The target is a PqqD family protein from Eubacteriales.

Target sequence: MRTNKDFVKRNIGGENILVAVGDASQIFNGMISLNTVASFIWDNVDECGDVDKLVKRVLETFEIDEETARKDVEGFTGEFMQLGMIIEN

Starting minibinder: SEKNIEKLFKEFIKAAKSPSEEADKIIAKILKKLKKIFGPDISEEEMYEKVKQYLPDASEQDLKEAASFIIFMFQQ

Backbone model:
């Protein structure tokens, strides 16, 4: 899996938001706020490439159990694949 | 003043279109000022009309996107 490069993360006033870029003229209506764990998962999708590696990286960074980390990673990547923000290889 | 609000909207649109750490800081400052001027509960349609009032020559795309972005950020 990889991030869709038509979407970029910006940090505005302490808020991480994911916004569409380019000349797709209606794309600002696709803005999404990312919490801390979601923002971290987004930053690591390209390097990790799969759920298991993302879960490992979340566990190394955050004090949460494996079941919670897996739920978060699977939920995030699954939702963003449906929205086209993450692309399956 | 009217000149000050026009400048805020122009700088907002410019910074929104050119992502950078500096642009994001500028947007954050402008959003605080706009929130004080117009209040947090202004609707997206009302914000569109305000941006159009101060930037009548801006493209329809820029007016709609600016209003949508501002209202989204007011709710964060």
């Amino acid at each position: 899996m990889r991030t869709n490069k038509d979407f970029v993360k910006r940090n505005i006033g302490g808020e991480n938001i994911l916004v569409a870029v380019g000349d797709a003229s209606q794309i600002f209506n696709g803005m999404i706020s990312l919490n801390t764990v979601a923002s971290f998962i987004w930053d690591n999708v390209d390097e990790c490439g799969d759920v298991d590696k993302l879960v490992k990286r979340v566990l190394e960074t955050f004090e949460i159990d494996e079941e919670t980390a897996r739920k978060d990673v699977e939920g995030f990547t699954g939702e963003f694949m449906q929205l086209g923000m993450i692309i399956e290889n | 003043s009217e000149k000050n609000i026009e400048k805020l909207f122009k700088e907002f649109i410019k910074a929104a279109k050119s992502p950078s750490e500096e642009a994001d800081k500028i947007i954050a400052k402008i959003l605080k000022k706009l929130k004080k001027i117009f209040g947090p509960d202004i609707s997206e349609e009302e914000m569109y009309e305000k941006v159009k009032q101060y930037l009548p020559d801006a493209s329809e795309q820029d007016l709609k996107e600016a209003a949508s972005f501002i209202i989204f950020m007011f709710q964060q």

All structures and binding effects here are computed predictions, not measurements.

The binder's Glu65 rests on the target's Phe28, while Ser18 grazes target Arg10 and Ser68 grazes Asn29 and Met31. Do the swaps p.Ser18Asn, p.Glu65Asn and p.Ser68Ala cost anything in binding?

Prediction: No, binding holds, and the starting design remains the running best. Asn65 hydrogen-bonds to the backbone of target Ile27, perhaps offsetting the lost Phe28 contact.

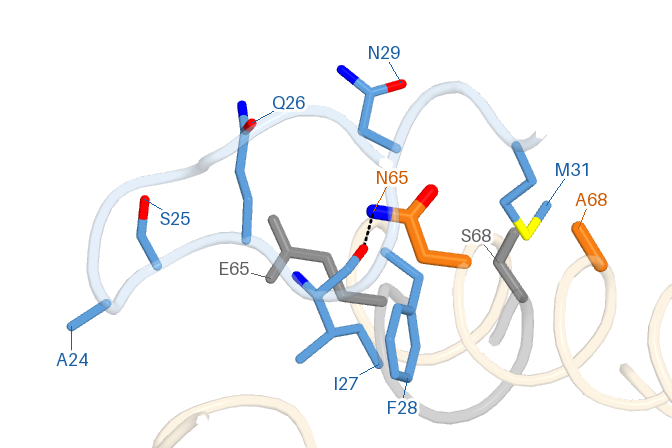
Swaps p.Glu65Asn and p.Ser68Ala near target Ile27, Phe28 and Met31, with old side chains gray, new ones orange and target residues blue. Only one of the repeated predictions is pictured each time, with dashes for its possible hydrogen bonds; the text follows the consensus of the predictions, so the two can differ.

Binder Asp24 salt-bridges target Arg10, hydrogen-bonds to Asn11's backbone and touches Ile12; Ser20 brushes Arg10. How would p.Ser20Glu with p.Asp24Ala affect engagement?

Prediction: Probably far weaker engagement, with no reliable pose. Alanine can form neither of aspartate's polar bonds, the likeliest cause.

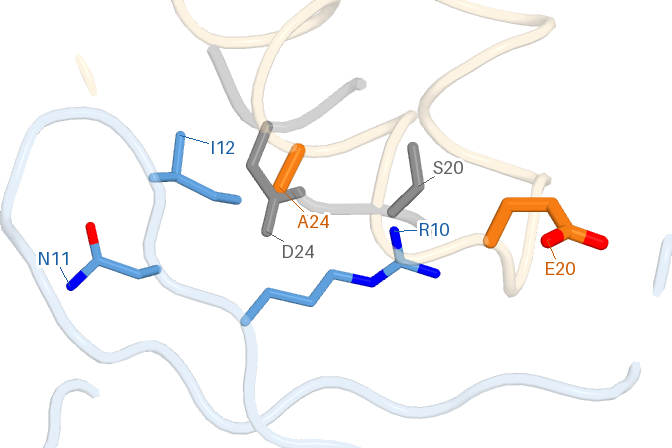
Swaps p.Asp24Ala and p.Ser20Glu beside target Arg10, Asn11 and Ile12.

Binder Met73 lies against target Ile12 and Ile17, and Gln61 skims Ser25. What happens when the binder carries p.Gln61Leu and p.Met73Phe?

Prediction: Binding probably deteriorates. Phe73 only grazes Ile12, and binder Gln76 loses its hydrogen bond to target Ser33. A rigid ring may fit less well than flexible methionine.

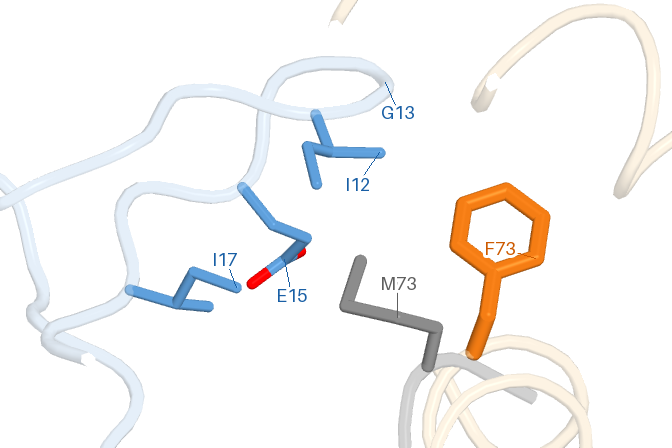
Swap p.Met73Phe near target Ile12 and Ile17.

Binder Phe69 covers target Ile12, Ile17, Phe28 and Met31, while Phe72 covers Ile17, Met31 and Ile32. Do p.Phe69Ile and p.Phe72Leu improve or worsen binding?

Prediction: They worsen it greatly, leaving no dependable pose. The smaller side chains may underfill this hydrophobic patch.

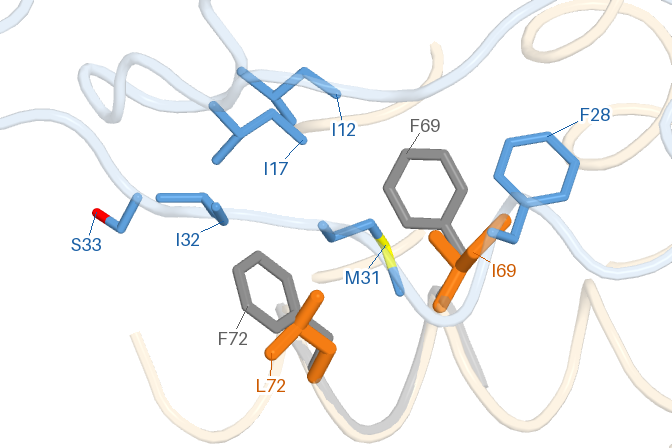
Swaps p.Phe69Ile and p.Phe72Leu, overlaid on the earlier pose, by target Ile17 and Met31.

On the binder's second helix, Ala28 contacts target Ile12 and Leu31 just reaches it. What's the verdict on p.Ala28Glu with p.Leu31Arg?

Prediction: Unfavorable, with much weaker binding and no trustworthy pose. Long, charged side chains probably make poor neighbors for isoleucine.

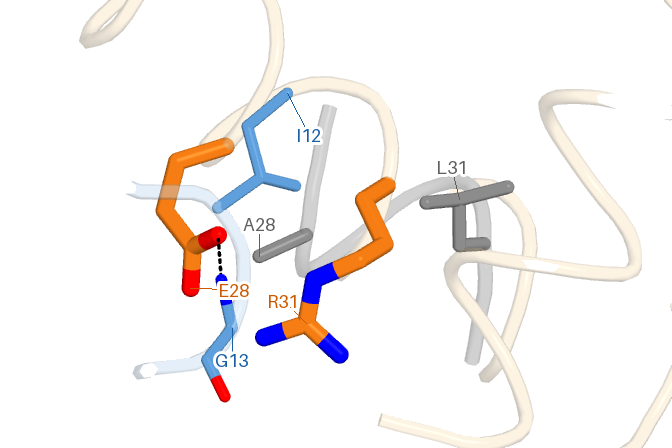
Swaps p.Ala28Glu and p.Leu31Arg near target Ile12.

Binder Ala15 hydrogen-bonds through its backbone to target Arg10, Glu65 meets Phe28, and Tyr54 has no steady partner. Do p.Ala15Ser, p.Tyr54His and p.Glu65Asp cost any binding?

Prediction: No, they gain binding, and this variant becomes the running best. Ser15 keeps the bond, Asp65 skims target Ser25 and Gln26, and binder Gln61 settles against Gln26. These modest shifts single out no swap.

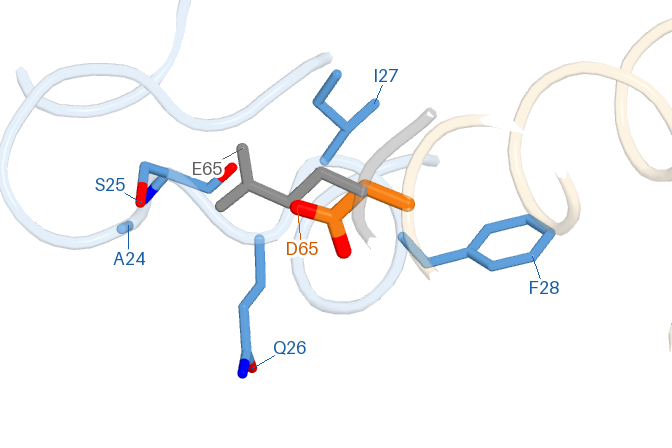
Swap p.Glu65Asp near target Ser25, Gln26 and Phe28.

Binder Phe72 spans target Ile17, Met31, Ile32 and Ser33, and Met73 meets Ile12 and Ile17. What do p.Phe72Val and p.Met73Trp mean for engagement?

Prediction: Probably much weaker engagement. Val72 retains only Met31. Trp73 hydrogen-bonds to Ile12's backbone, but binder Ser15, Ala16 and Pro19 let go of target Arg10, suggesting the altered packing unsettles that anchor.

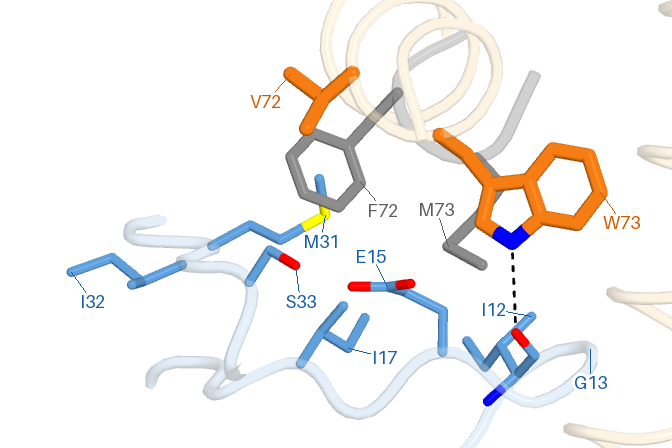
Swaps p.Phe72Val and p.Met73Trp by target Ile12, Ile17 and Met31.

Binder Ser15 holds target Arg10 by a backbone hydrogen bond, and Pro19 leans on it. What happens with p.Ser15Leu and p.Pro19Asp?

Prediction: Binding probably stays level, and the running best stands. Leu15 keeps the bond. Binder Ser18 gains another to Arg10, possibly balancing Asp19's lighter contact and Asp24's lost bond to target Asn11.

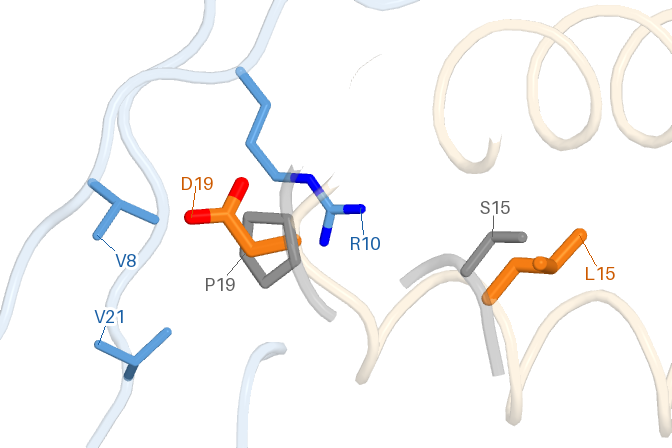
Swaps p.Pro19Asp and p.Ser15Leu near target Val8 and Arg10.

Binder Phe69 sits on target Ile12, Ile17 and Met31; Lys10 has no lasting contact. Do p.Lys10Glu and p.Phe69Met improve or worsen binding?

Prediction: They improve it, and both are carried forward. Met69 lies against target Phe28 and Met31, binder Lys17 reaches target Ile27, and Glu10 finds no steady partner. Methionine may adapt well to this greasy surface, though either swap could be responsible.

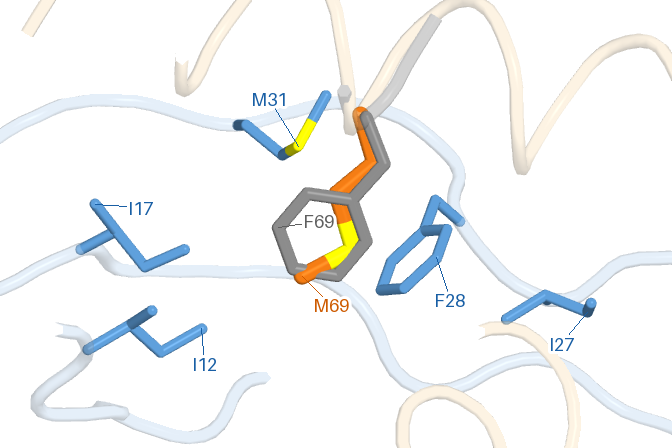
Swap p.Phe69Met by target Phe28 and Met31.

Binder Ala16 makes a backbone hydrogen bond to target Arg10, and Asp65 now touches target Ile27. What's the verdict on p.Ala16Phe with p.Asp65Trp?

Prediction: Unfavorable, with weaker binding. Phe16 keeps the bond and adds target Val19, but Trp65 merely brushes Ser25 and Gln26. Binder Lys17, Asp24 and Ala28 each lose a contact, perhaps displaced by the bulk.

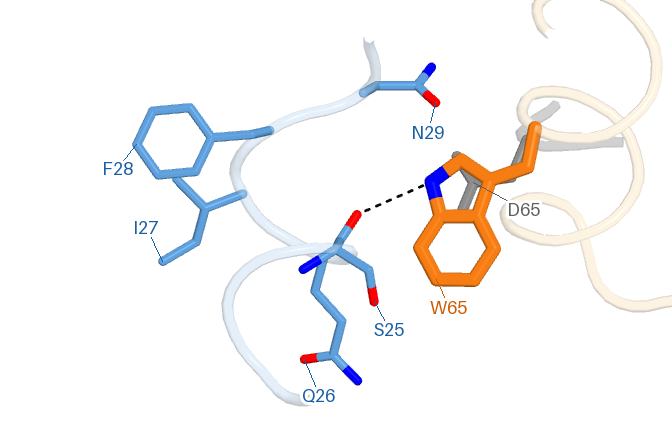
Swap p.Asp65Trp near target Ser25, Gln26 and Ile27.

Binder Ser15 bonds to target Arg10, and binder Ile27 presses on target Ile12. Is there a binding cost to p.Ser15Thr and p.Ile27Val?

Prediction: Yes, a large one. Val27 still meets Ile12, but Thr15 loses the hydrogen bond. Since leucine kept it, threonine's branching near the helix backbone may matter more than size.

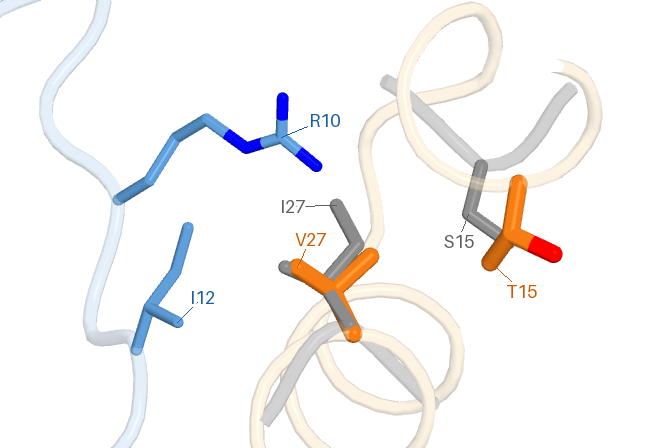
Swaps p.Ile27Val and p.Ser15Thr beside target Arg10 and Ile12.

Binder Lys17 touches target Ile27, Pro19 rests on Arg10, and Leu31 grazes Ile12. How would p.Lys17Ala, p.Pro19Glu and p.Leu31Val affect engagement?

Prediction: Probably weaker engagement. Ala17 and Val31 lack steady contacts, Glu19 only skims the target, and binder Asp65 leaves target Ile27. An acid at 19 was tolerated earlier, so the shortened side chains seem likelier causes.

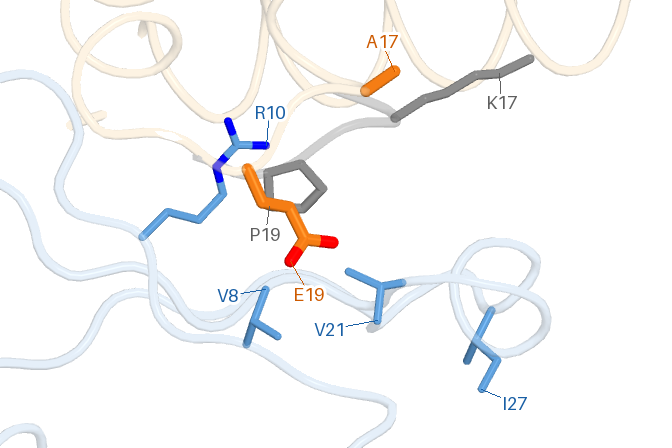
Swaps p.Pro19Glu and p.Lys17Ala near target Val8, Arg10 and Ile27.

Binder Asp65 contacts target Ile27, and Met69 contacts Phe28 and Met31. What happens with p.Asp65Tyr and p.Met69Phe?

Prediction: Binding probably improves, giving a new running best. Tyr65 nestles against target Val19, Ser25 and Met31 and hydrogen-bonds to Ala20's backbone, while Phe69 regains Ile12 and Ile17. Tyrosine's ring and hydroxyl plausibly suit a greasy site with an exposed backbone, though the swaps may work together.

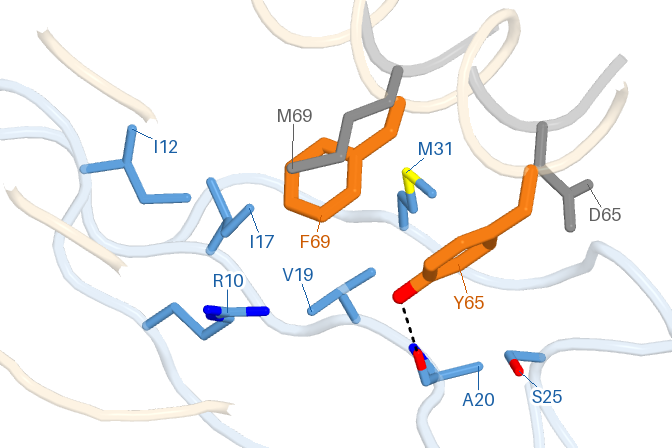
Swaps p.Met69Phe and p.Asp65Tyr by target Ile17, Val19, Ala20 and Met31.

Binder Tyr65 engages target Val19, Ala20, Ser25 and Met31, beside Phe69 on Ile12, Ile17 and Met31. Do p.Tyr65His and p.Phe69Leu improve or worsen binding?

Prediction: They worsen it. His65 makes only glancing contacts, without the Ala20 bond, and Leu69 keeps just Met31. Both probably lack the reach.

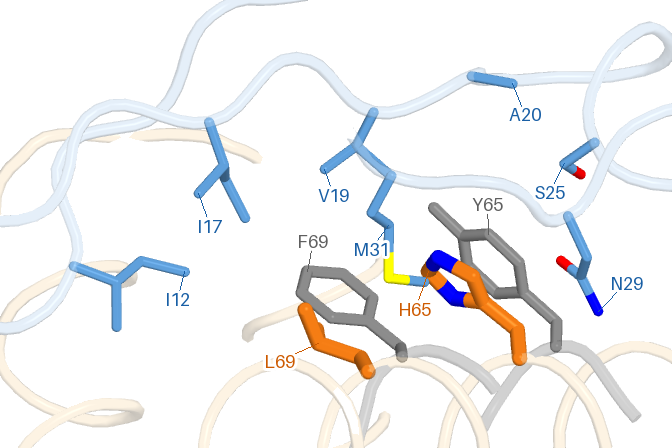
Swaps p.Tyr65His and p.Phe69Leu near target Val19, Ala20 and Met31.

Binder Leu31 brushes target Ile12, Gln61 meets Gln26, and Phe72 covers Ile17 and Met31 through Ser33. What's the verdict on p.Leu31Trp, p.Gln61Arg and p.Phe72Val?

Prediction: Unfavorable, with far weaker binding and no credible pose. Losing Phe72 is again a suspect, although the other swaps may contribute.

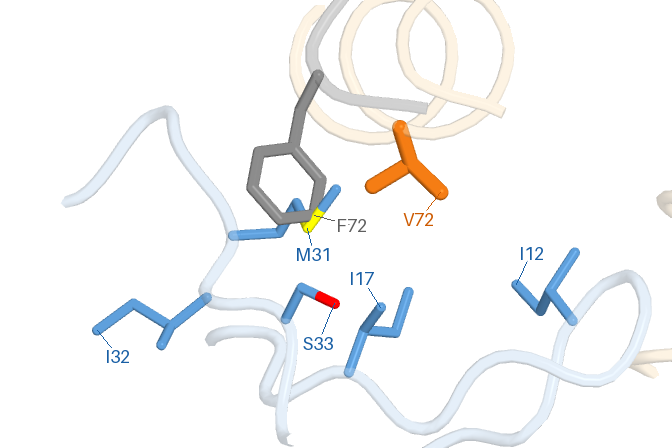
Swap p.Phe72Val by target Ile17, Met31 and Ile32.

Binder Ser15 bonds to target Arg10, while Phe69 and Phe72 share Ile17 and Met31. Do p.Ser15Phe, p.Phe69Met and p.Phe72Met cost any binding?

Prediction: Yes, much is lost. Phe15 keeps its bond, but neither methionine holds Ile17, and binder Tyr65 loses its bond to target Ala20. Met69 was acceptable alongside Phe72, so removing both rings may be the trouble.

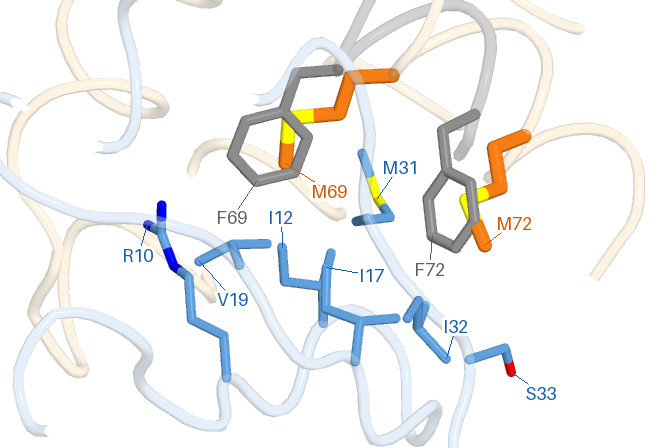
Swaps p.Phe72Met and p.Phe69Met near target Ile17 and Met31.

Binder Met73 bridges target Ile12 and Ile17, and Leu31 skims Ile12. What do p.Leu31His and p.Met73Leu do to engagement?

Prediction: Probably weaker engagement. His31 has no steady contact, Leu73 keeps only Ile12, and binder Gln76 leaves target Glu15. Methionine's long, unbranched chain may be what reaches both isoleucines.

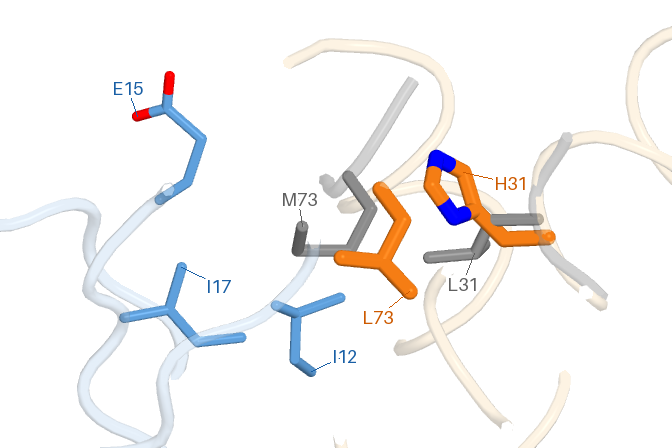
Swaps p.Met73Leu and p.Leu31His near target Ile12, Glu15 and Ile17.

Binder Ser18 grazes target Arg10, and Tyr65 bonds to Ala20 amid Val19, Ser25 and Met31. What happens with p.Ser18Glu and p.Tyr65Asn?

Prediction: Binding probably deteriorates. The pose shifts, with Asn65 bonding to the backbone of target Ile27, and binder Phe72, Met73 and Gln76 each shedding a contact. The tyrosine may have been steadying their helix.

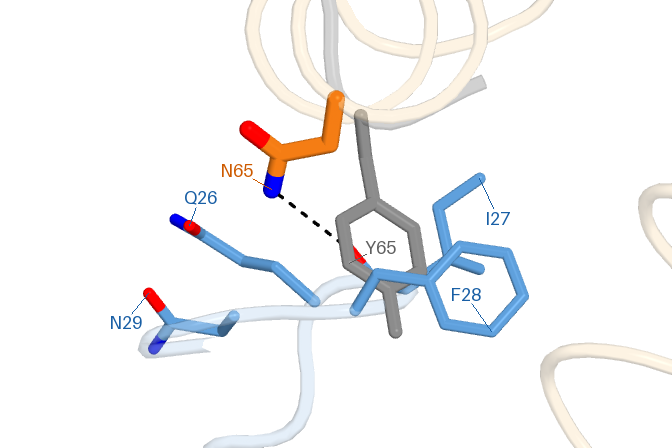
Swap p.Tyr65Asn near target Ile27 and Phe28, with the old binder overlaid on the new pose.

Binder Gln61 lies against target Gln26, and Ser68 against Phe28. Do p.Gln61His and p.Ser68Pro improve or worsen binding?

Prediction: They worsen it. His61 keeps Gln26 and adds a hydrogen bond to target Ser25, but Pro68 only brushes Met31. Proline probably distorts the helix carrying Tyr65, Phe69 and Phe72.

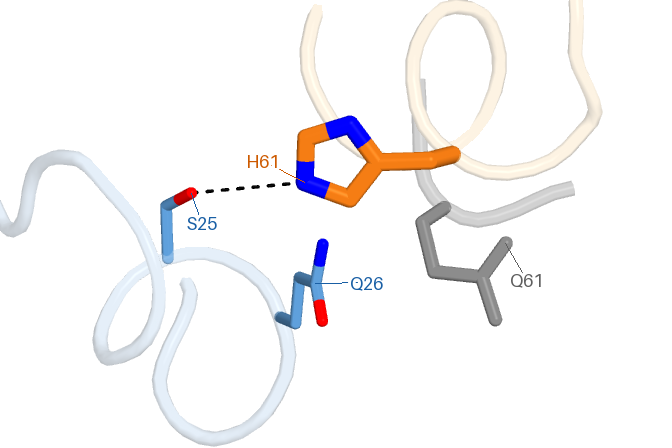
Swap p.Gln61His beside target Ser25 and Gln26.

The overall best carries p.Lys10Glu, p.Ala15Ser, p.Tyr54His and p.Glu65Tyr, with Phe69 restored. It is predicted to bind far better than the starting design, through a confidently modelled interface.

Final sequence: SEKNIEKLFEEFIKSAKSPSEEADKIIAKILKKLKKIFGPDISEEEMYEKVKQHLPDASEQDLKYAASFIIFMFQQ

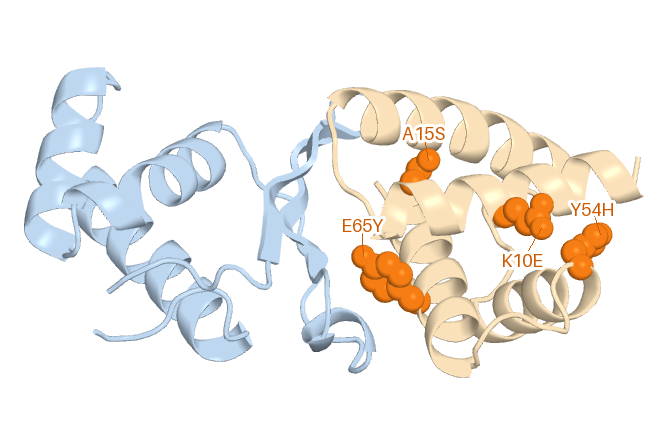
The final complex, with the target pale blue, the binder pale orange and side chains that differ from the start as orange spheres.

The predictions favor a binder that covers the target's Ile12, Ile17 and Met31 with large hydrophobic side chains: phenylalanine at 72, phenylalanine or possibly methionine at 69, and methionine at 73. Binder position 65 appears best served by tyrosine, which both packs and bonds to target Ala20. They also favor holding target Arg10 with Asp24 and the backbone of binder residues 15 and 16, and keeping nonpolar residues at binder 27, 28 and 31 facing target Ile12.

Since swaps always came in groups, individual blame is inferred. Still, the predictions argue against replacing Phe72, Met73 or Asp24, putting charges at binder 28 and 31, threonine at 15, or proline at 68.